Student: The target is a KOW domain-containing protein from unclassified Euryarchaeota.

Target sequence: MTALADEIVSLTKGSRYRIESMETRERTKVTKGIFRGYATIGTDDAILVELDESHQELKGKLRLIPLHVVLAVDILEQVPGDAPKVEKHGTMYG

Starting minibinder: HNYKFKMKETEKQLPLLYNGKPILRVHILAPFKTEEEFEEIAEELKEVYKEKVKEFDKKGWEPLDASINSFIDKEGKKIAQLVIFFVKKQ

Co-folded model of the target and the binder:
């Protein structure tokens, strides 16, 4: 069983994901929504997710999630069309 | 072009893909002290963006996302930055 850090994750703008991220050493945060693109927090790379209705009053707001705290990404709804499948490539990391 | 402000450039290939293709992130950083300086740097960064798009296009990369913003670094210094996310053209 390979952890997220050992797999290549492929995202597509407009697709819906469930993202589990580290909030504290003992607590995780779940974000559900539409992937909107890449950004940064300071110099840290991040993804932009538009929150869906499961976040209640925050629906429609953008959340920045630093890549280094992402633990898991589940595909909830893929944008129609062909999205490349992700393969594990240990050598592709360098 | 001769830019008034000293800028540092870094790049990093991200550990994830966009639609199955590699992503390269380029940072162009410049310190500033005042809002007026930031606005001047931002105008220069718009020109730098155009130059970088041309440079990386020759290397097989096309722009995906970009922004100009600011942050405060670990030492408390204000830093203006241009962030460009490139995706491999194939």
């Amino acid at each position: 069983m390979t952890a997220l850090a050992d797999e290549i994750v492929s995202l597509t703008k407009g697709s819906r994901y469930r993202i589990e991220s580290m909030e504290t050493r003992e607590r995780t945060k779940v974000t559900k929504g539409i992937f909107r693109g890449y950004a940064t927090i300071g110099t840290d790379d991040a993804i932009l997710v538009e929150l869906d209705e499961s976040h209640q009053e925050l629906k429609g707001k953008l959340r920045l999630i630093p890549l280094h705290v992402v633990l898991a990404v589940d595909i909830l709804e893929q944008v129609p069309g062909d999205a490349p499948k992700v393969e594990k490539h240990g050598t592709m990391y360098g | 072009h001769n830019y008034k402000f000293k800028m540092k450039e870094t790049e990093k290939q991200l550990p994830l893909l966009y639609n199955g293709k590699p992503i390269l992130r380029v940072h162009i950083l410049a310190p500033f002290k005042t809002e007026e300086e930031f606005e001047e740097i931002a105008e220069e960064l718009k020109e730098v963006y155009k130059e970088k798009v041309k440079e990386f296009d020759k290397k097989g990369w096309e722009p995906l996302d970009a922004s100009i913003n600011s942050f405060i670094d670990k030492e408390g210094k204000k830093i203006a930055q241009l962030v460009i996310f490139f995706v491999k053209k194939q």

Tutor: All structures and binding effects here are predictions, so they may be mistaken.

Student: What happens with D65→S and Q81→E, in the binder's third and fourth strands?

Tutor: The modelled interface deteriorates sharply. Binder D65 forms a salt bridge with target K13 and a hydrogen bond to the backbone of target Y38, while binder Q81 hydrogen-bonds to target T40 and G42. The variant has no reliable placement on the target. Either swap could be responsible, and the start remains the parent sequence.

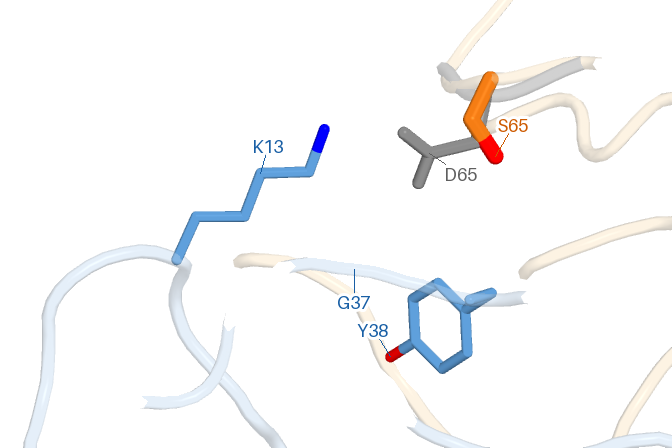
D65→S is overlaid on the earlier pose near target K13, G37 and Y38, with the old side chain gray, the new one orange and target residues blue. The close-ups each come from a single predicted structure, whose polar contacts are dashed; a bond that most other predictions lack is treated as absent in the text.

Student: What about Q13→E, in the first strand?

Tutor: The predicted effect is positive, and E13 joins the parent sequence. The swap adds a negative charge with little change in size. Neither residue touches the target consistently, so the contacts don't explain the gain.

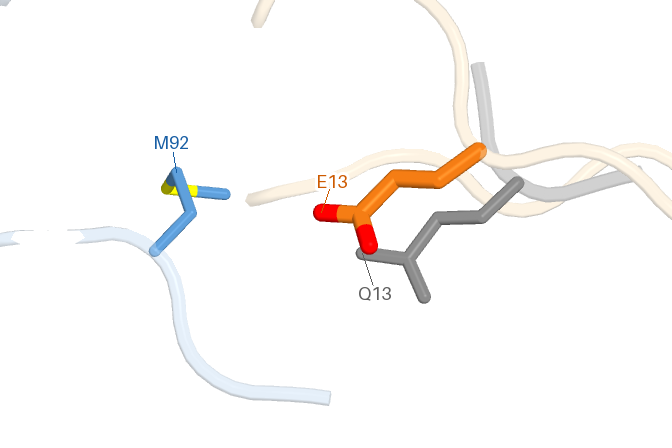
Q13→E is shown with target M92.

Student: How does D65→G fare on its own?

Tutor: It is expected to hurt badly and is dropped. No dependable complex emerges. Glycine has no carboxylate to offer target K13 or the Y38 backbone, and it may also loosen the strand. Serine lacks that charged group too, which suggests a shared cause with the first step.

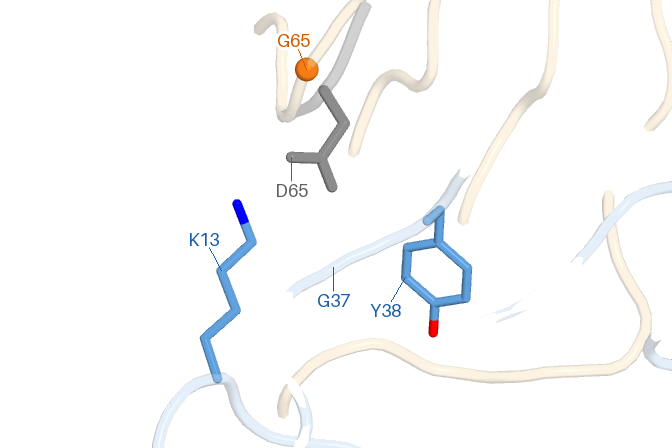
D65→G is overlaid on the earlier pose beside target K13, G37 and Y38.

Student: And N69→L, further along the third strand?

Tutor: The modelled interface deteriorates, so N69 stays. Both side chains only graze target T40. The losses appear elsewhere: target Y38 loses its hydrogen bond with the backbone of binder L17 and its packing with binder Y18. The effect may therefore be indirect.

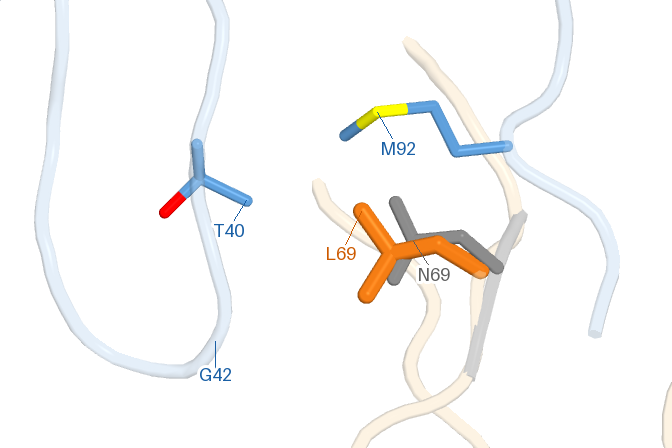
N69→L appears with target T40, G42 and M92, the old binder superimposed on the new pose.

Student: This step pairs L16→W with K21→L, in the loop after the first strand. What follows?

Tutor: The modelled interface improves, and both enter the parent sequence. Before the swap, binder L16 rests against target V9 and L67. Tryptophan keeps those and also reaches L11, I47 and V70, so its broad ring plausibly covers this hydrophobic patch better. Binder position 21 has no lasting contact either way, though its contribution can't be separated out.

Elsewhere, binder K12 gains a salt bridge to target D45, also seen in the starting design, and binder P15 meets target L67. Binder Y18 and R25 lose their packing against target Y38 and D45, respectively.

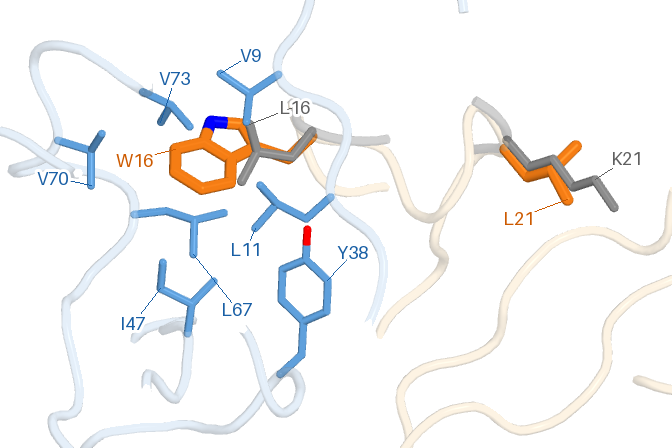
L16→W and K21→L are shown with target V9, L11, I47, L67 and V70.

Student: What do W16→G and G20→N do in that loop?

Tutor: Their predicted effect is strongly negative, and neither is kept. The binder's position becomes uncertain. Glycine removes the ring covering the hydrophobic patch, while asparagine may disturb the backbone shape that lets binder G20 hydrogen-bond to target S10. Either could account for the result.

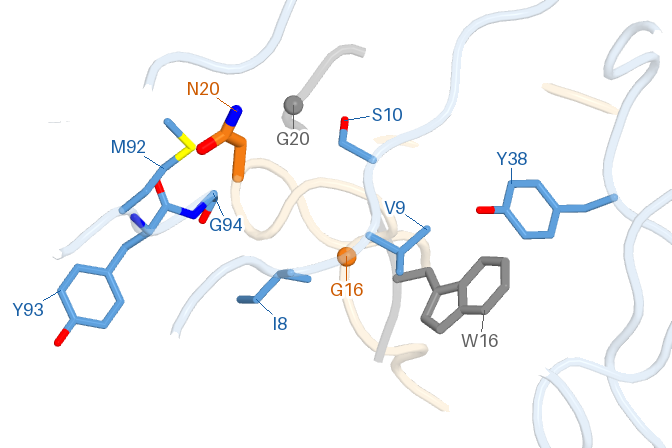
W16→G and G20→N are overlaid on the earlier pose near target I8, V9, S10 and Y38.

Student: How about P15→L in the loop, with V83→T in the fourth strand?

Tutor: The pair is expected to hurt greatly and is discarded, with no trustworthy pose to inspect. In the parent sequence, P15 touches target L67 and V83 touches target T40. Losing proline may relax the loop, and threonine puts a hydroxyl where a methyl group sits, but their effects aren't separable.

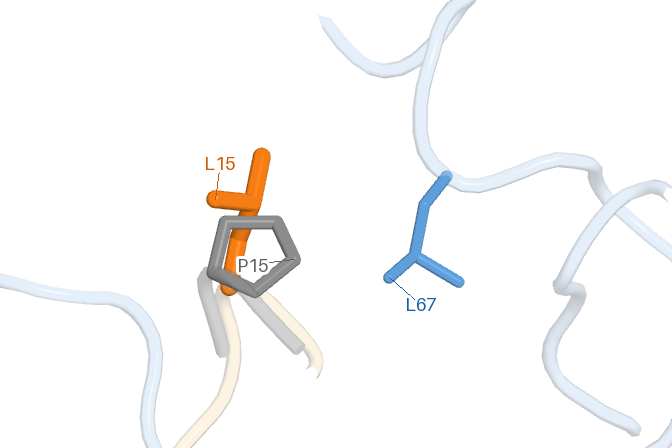
P15→L is overlaid on the earlier pose beside target L67.

Student: What does K12→R do in the first strand?

Tutor: The predicted effect is about neutral, so K12 stays. Lysine and arginine both form a salt bridge with target D45, suggesting that the positive charge matters more than the shape of the group carrying it.

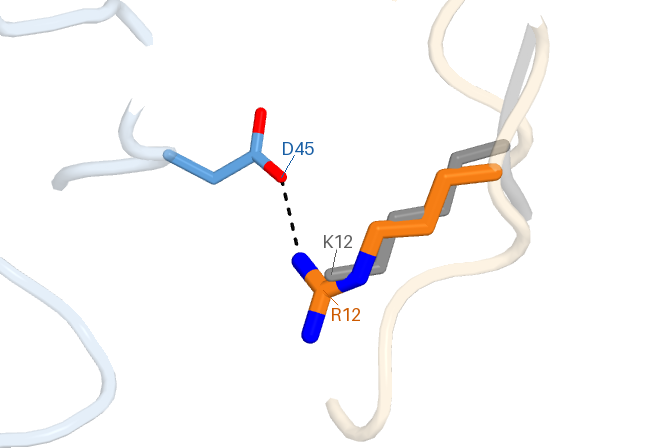
K12→R is shown with target D45.

Student: And Y18→W, back in the loop?

Tutor: The modelled interface deteriorates severely, so Y18 is retained. That tyrosine lies against target T12, K13 and F35, whereas the tryptophan variant can't be placed with confidence. Its larger ring may not fit there, although the same ring is accommodated at binder position 16.

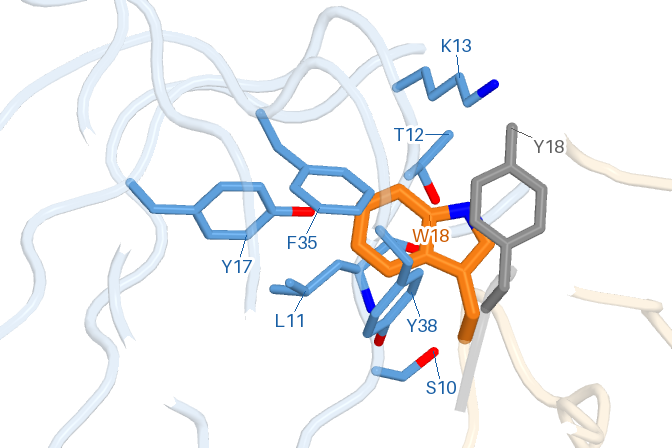
Y18→W is overlaid on the earlier pose among target T12, K13, F35 and Y38.

Student: What comes of L17→I in the loop, plus F71→Y in the third strand?

Tutor: A large negative effect is predicted, with no settled pose, and both are dropped. Binder L17 nestles against target I8 and S10, and its backbone hydrogen-bonds to the backbones of target V9 and L11. Isoleucine branches closer to the main chain and might strain that pairing. Binder F71 covers target G42 and T43, where an added hydroxyl might be awkward. This step isolates neither swap.

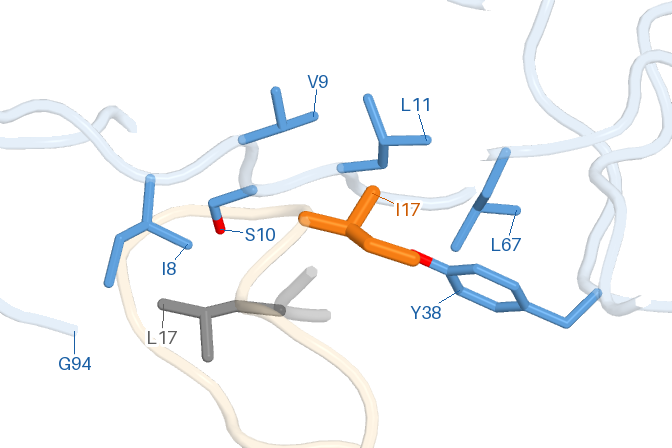
L17→I is overlaid on the earlier pose beside target I8, V9, S10 and L11.

Student: Suppose I23→F, in the second strand, comes with F71→N?

Tutor: That is expected to hurt severely, and the parent sequence stands. No convincing complex is predicted. Binder I23 leans on target Y38, where phenylalanine could be too bulky. Asparagine, meanwhile, takes away the flat ring over target G42 and T43. Crowding, lost coverage or both could be at work.

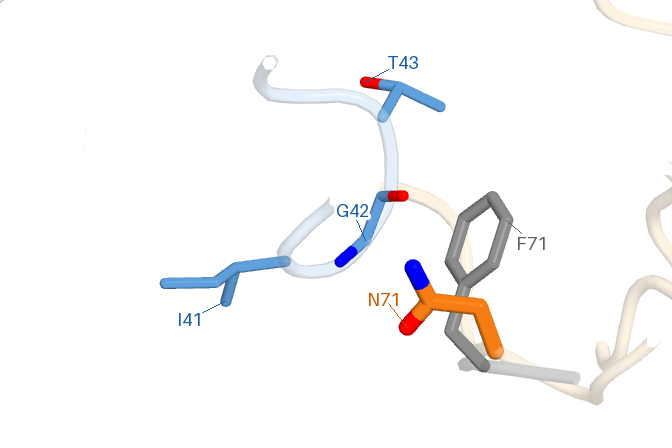
F71→N is overlaid on the earlier pose near target I41, G42 and T43.

Student: What about V83→I alone?

Tutor: The modelled interface deteriorates drastically, so V83 remains. Valine sits against target T40, and with just an extra methylene group the binder has no reliable pose. I infer that space here is tight: even a conservative swap can be costly in a closely fitted spot.

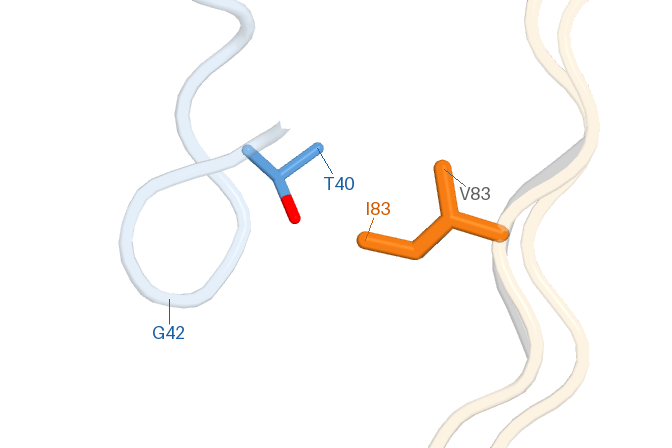
V83→I is overlaid on the earlier pose beside target T40 and G42.

Student: How do K12→H and H27→L, in the first and second strands, turn out?

Tutor: The predicted effect is heavily negative, the placement is uncertain, and neither carries forward. Histidine is mostly uncharged at neutral pH, so it probably can't sustain the salt bridge to target D45 that lysine and arginine make. Leucine also replaces a polar neighbour of target T43 with a nonpolar one. Both may contribute.

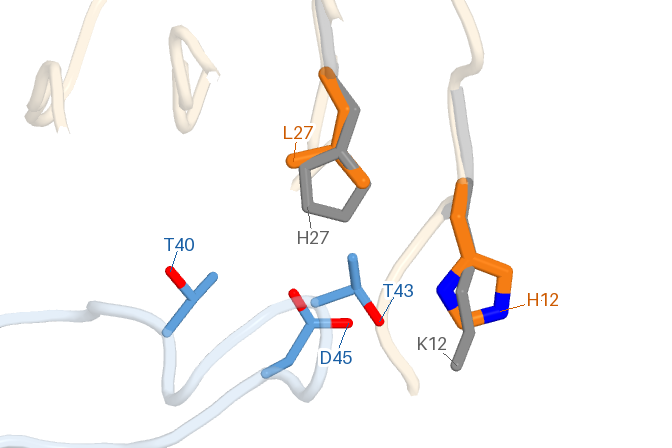
H27→L and K12→H are overlaid on the earlier pose with target T40, T43 and D45.

Student: And L14→G, where the loop begins?

Tutor: It is expected to hurt a great deal, so L14 stays. Leucine lies against target Y38 and D45, and without it no clear binding arrangement emerges. Glycine removes that packing surface and may make the loop too flexible.

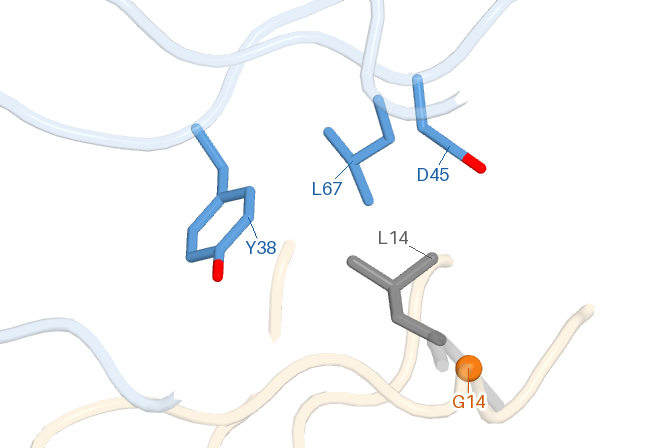
L14→G is overlaid on the earlier pose near target Y38, D45 and L67.

Student: What happens with H27→Q together with K50→E, in the first helix?

Tutor: The modelled interface improves, and the parent sequence takes both. Glutamine contacts target T43 just as histidine does, while binder position 50 makes no steady contact before or after. A more flexible polar side chain might fit better, or the charge reversal might help indirectly, but the contacts don't reveal the cause.

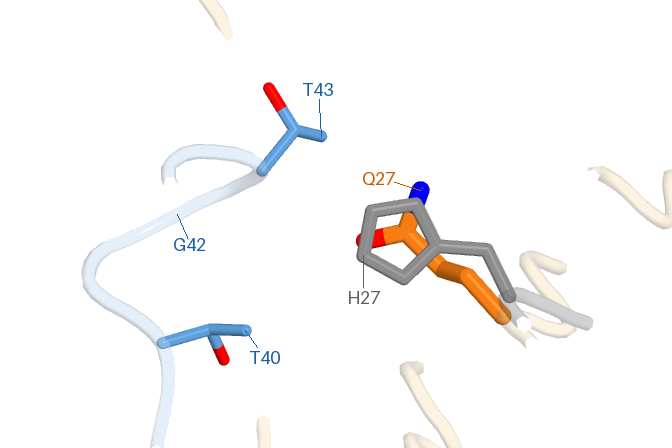
H27→Q is shown with target T40, G42 and T43.

Student: What does F85→D do in the fourth strand?

Tutor: Its predicted effect is strongly negative, and it is rejected. Binder F85 spreads across target Y38, A39 and T40, while the variant lacks a dependable pose. Aspartate removes the aromatic surface and would probably bury a charge at considerable cost.

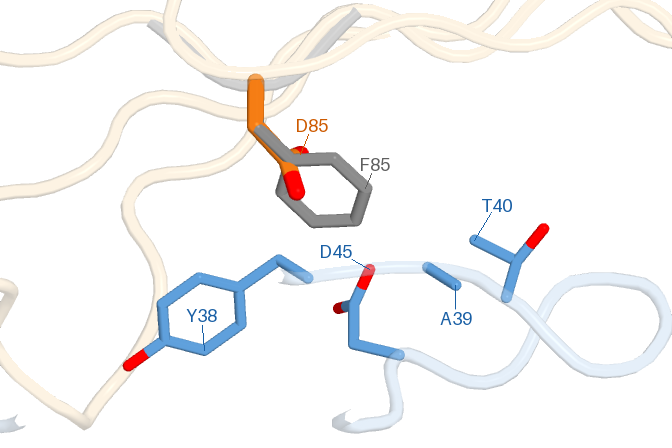
F85→D is overlaid on the earlier pose beside target Y38, A39, T40 and D45.

Student: And F85→L combined with Q27→M?

Tutor: The modelled interface deteriorates greatly, so neither is adopted. Again the binder can't be positioned reliably. Leucine is hydrophobic but may not cover target Y38 through T40 as a ring does. Methionine also removes the polar amide beside target T43, so the loss can't be assigned to leucine alone.

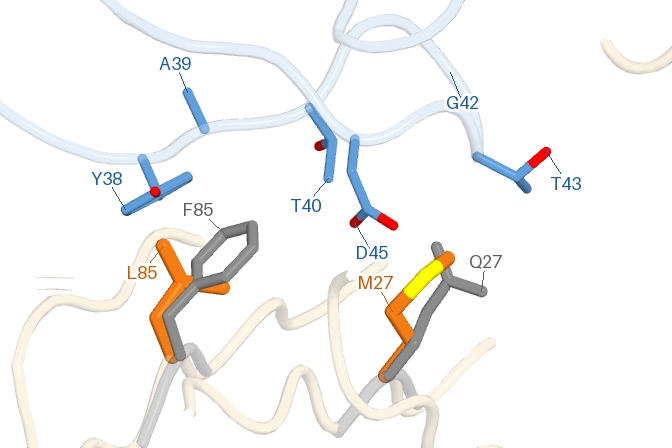
F85→L and Q27→M are overlaid on the earlier pose with target Y38, A39, T40 and T43.

Student: What about F71→S with V83→Y?

Tutor: Together they are expected to hurt badly, and both are left out. No credible pose remains. Serine offers little surface to target G42 and T43, and tyrosine may crowd target T40. That would agree with the isoleucine result at binder position 83, though this step doesn't separate the causes.

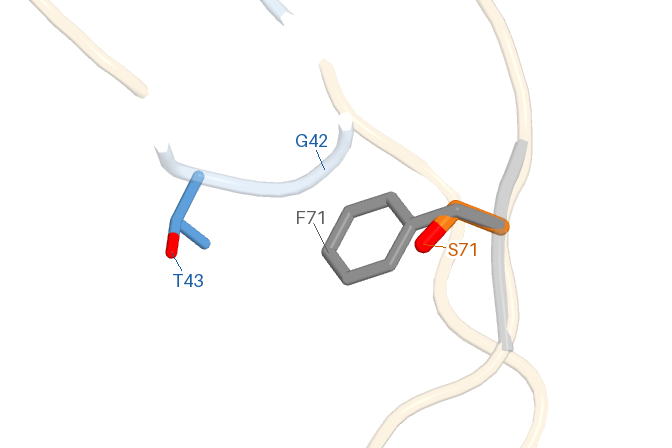
F71→S is overlaid on the earlier pose beside target G42 and T43.

Student: Which design comes out best overall?

Tutor: The one carrying Q13→E, L16→W, K21→L, H27→Q and K50→E. Its modelled interface improves greatly over the start and is predicted with confidence.

Final sequence: HNYKFKMKETEKELPWLYNGLPILRVQILAPFKTEEEFEEIAEELKEVYEEKVKEFDKKGWEPLDASINSFIDKEGKKIAQLVIFFVKKQ

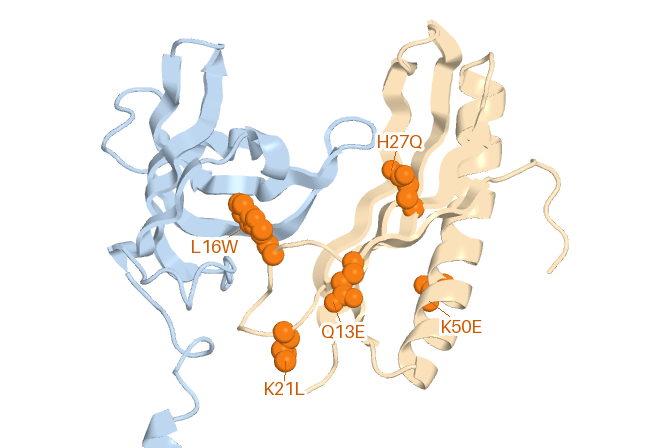
The whole final complex shows the target in pale blue, the binder in pale orange and the side chains that differ from the start as orange spheres.

Student: So what does this target want from a binder?

Tutor: The predictions favor a binder loop that pairs its backbone with target V9 and L11, through L17 and N19, and presents well-fitted side chains. These are leucine at 14 against target Y38, tryptophan at 16 over target V9, L11, I47, L67 and V70, and tyrosine at 18 beside target T12, K13 and F35.

On the binder's strands, they favor a positive side chain at 12 for target D45, aspartate at 65 for target K13 and the Y38 backbone, compact valine at 83 against target T40, and phenylalanine at 85 across target Y38 through T40. Binder I23 adds hydrophobic contact with target Y38, while aromatic F71 and polar Q27 and Q81 meet the target's T40 to T43 stretch. Those preferences, like the ones for binder P15, W16, L17 and G20, are less certain because they rest on paired swaps.

The predictions argue against glycine at binder positions 14 and 65, extra bulk at 18 and 83, and a negative charge in place of the ring at 85.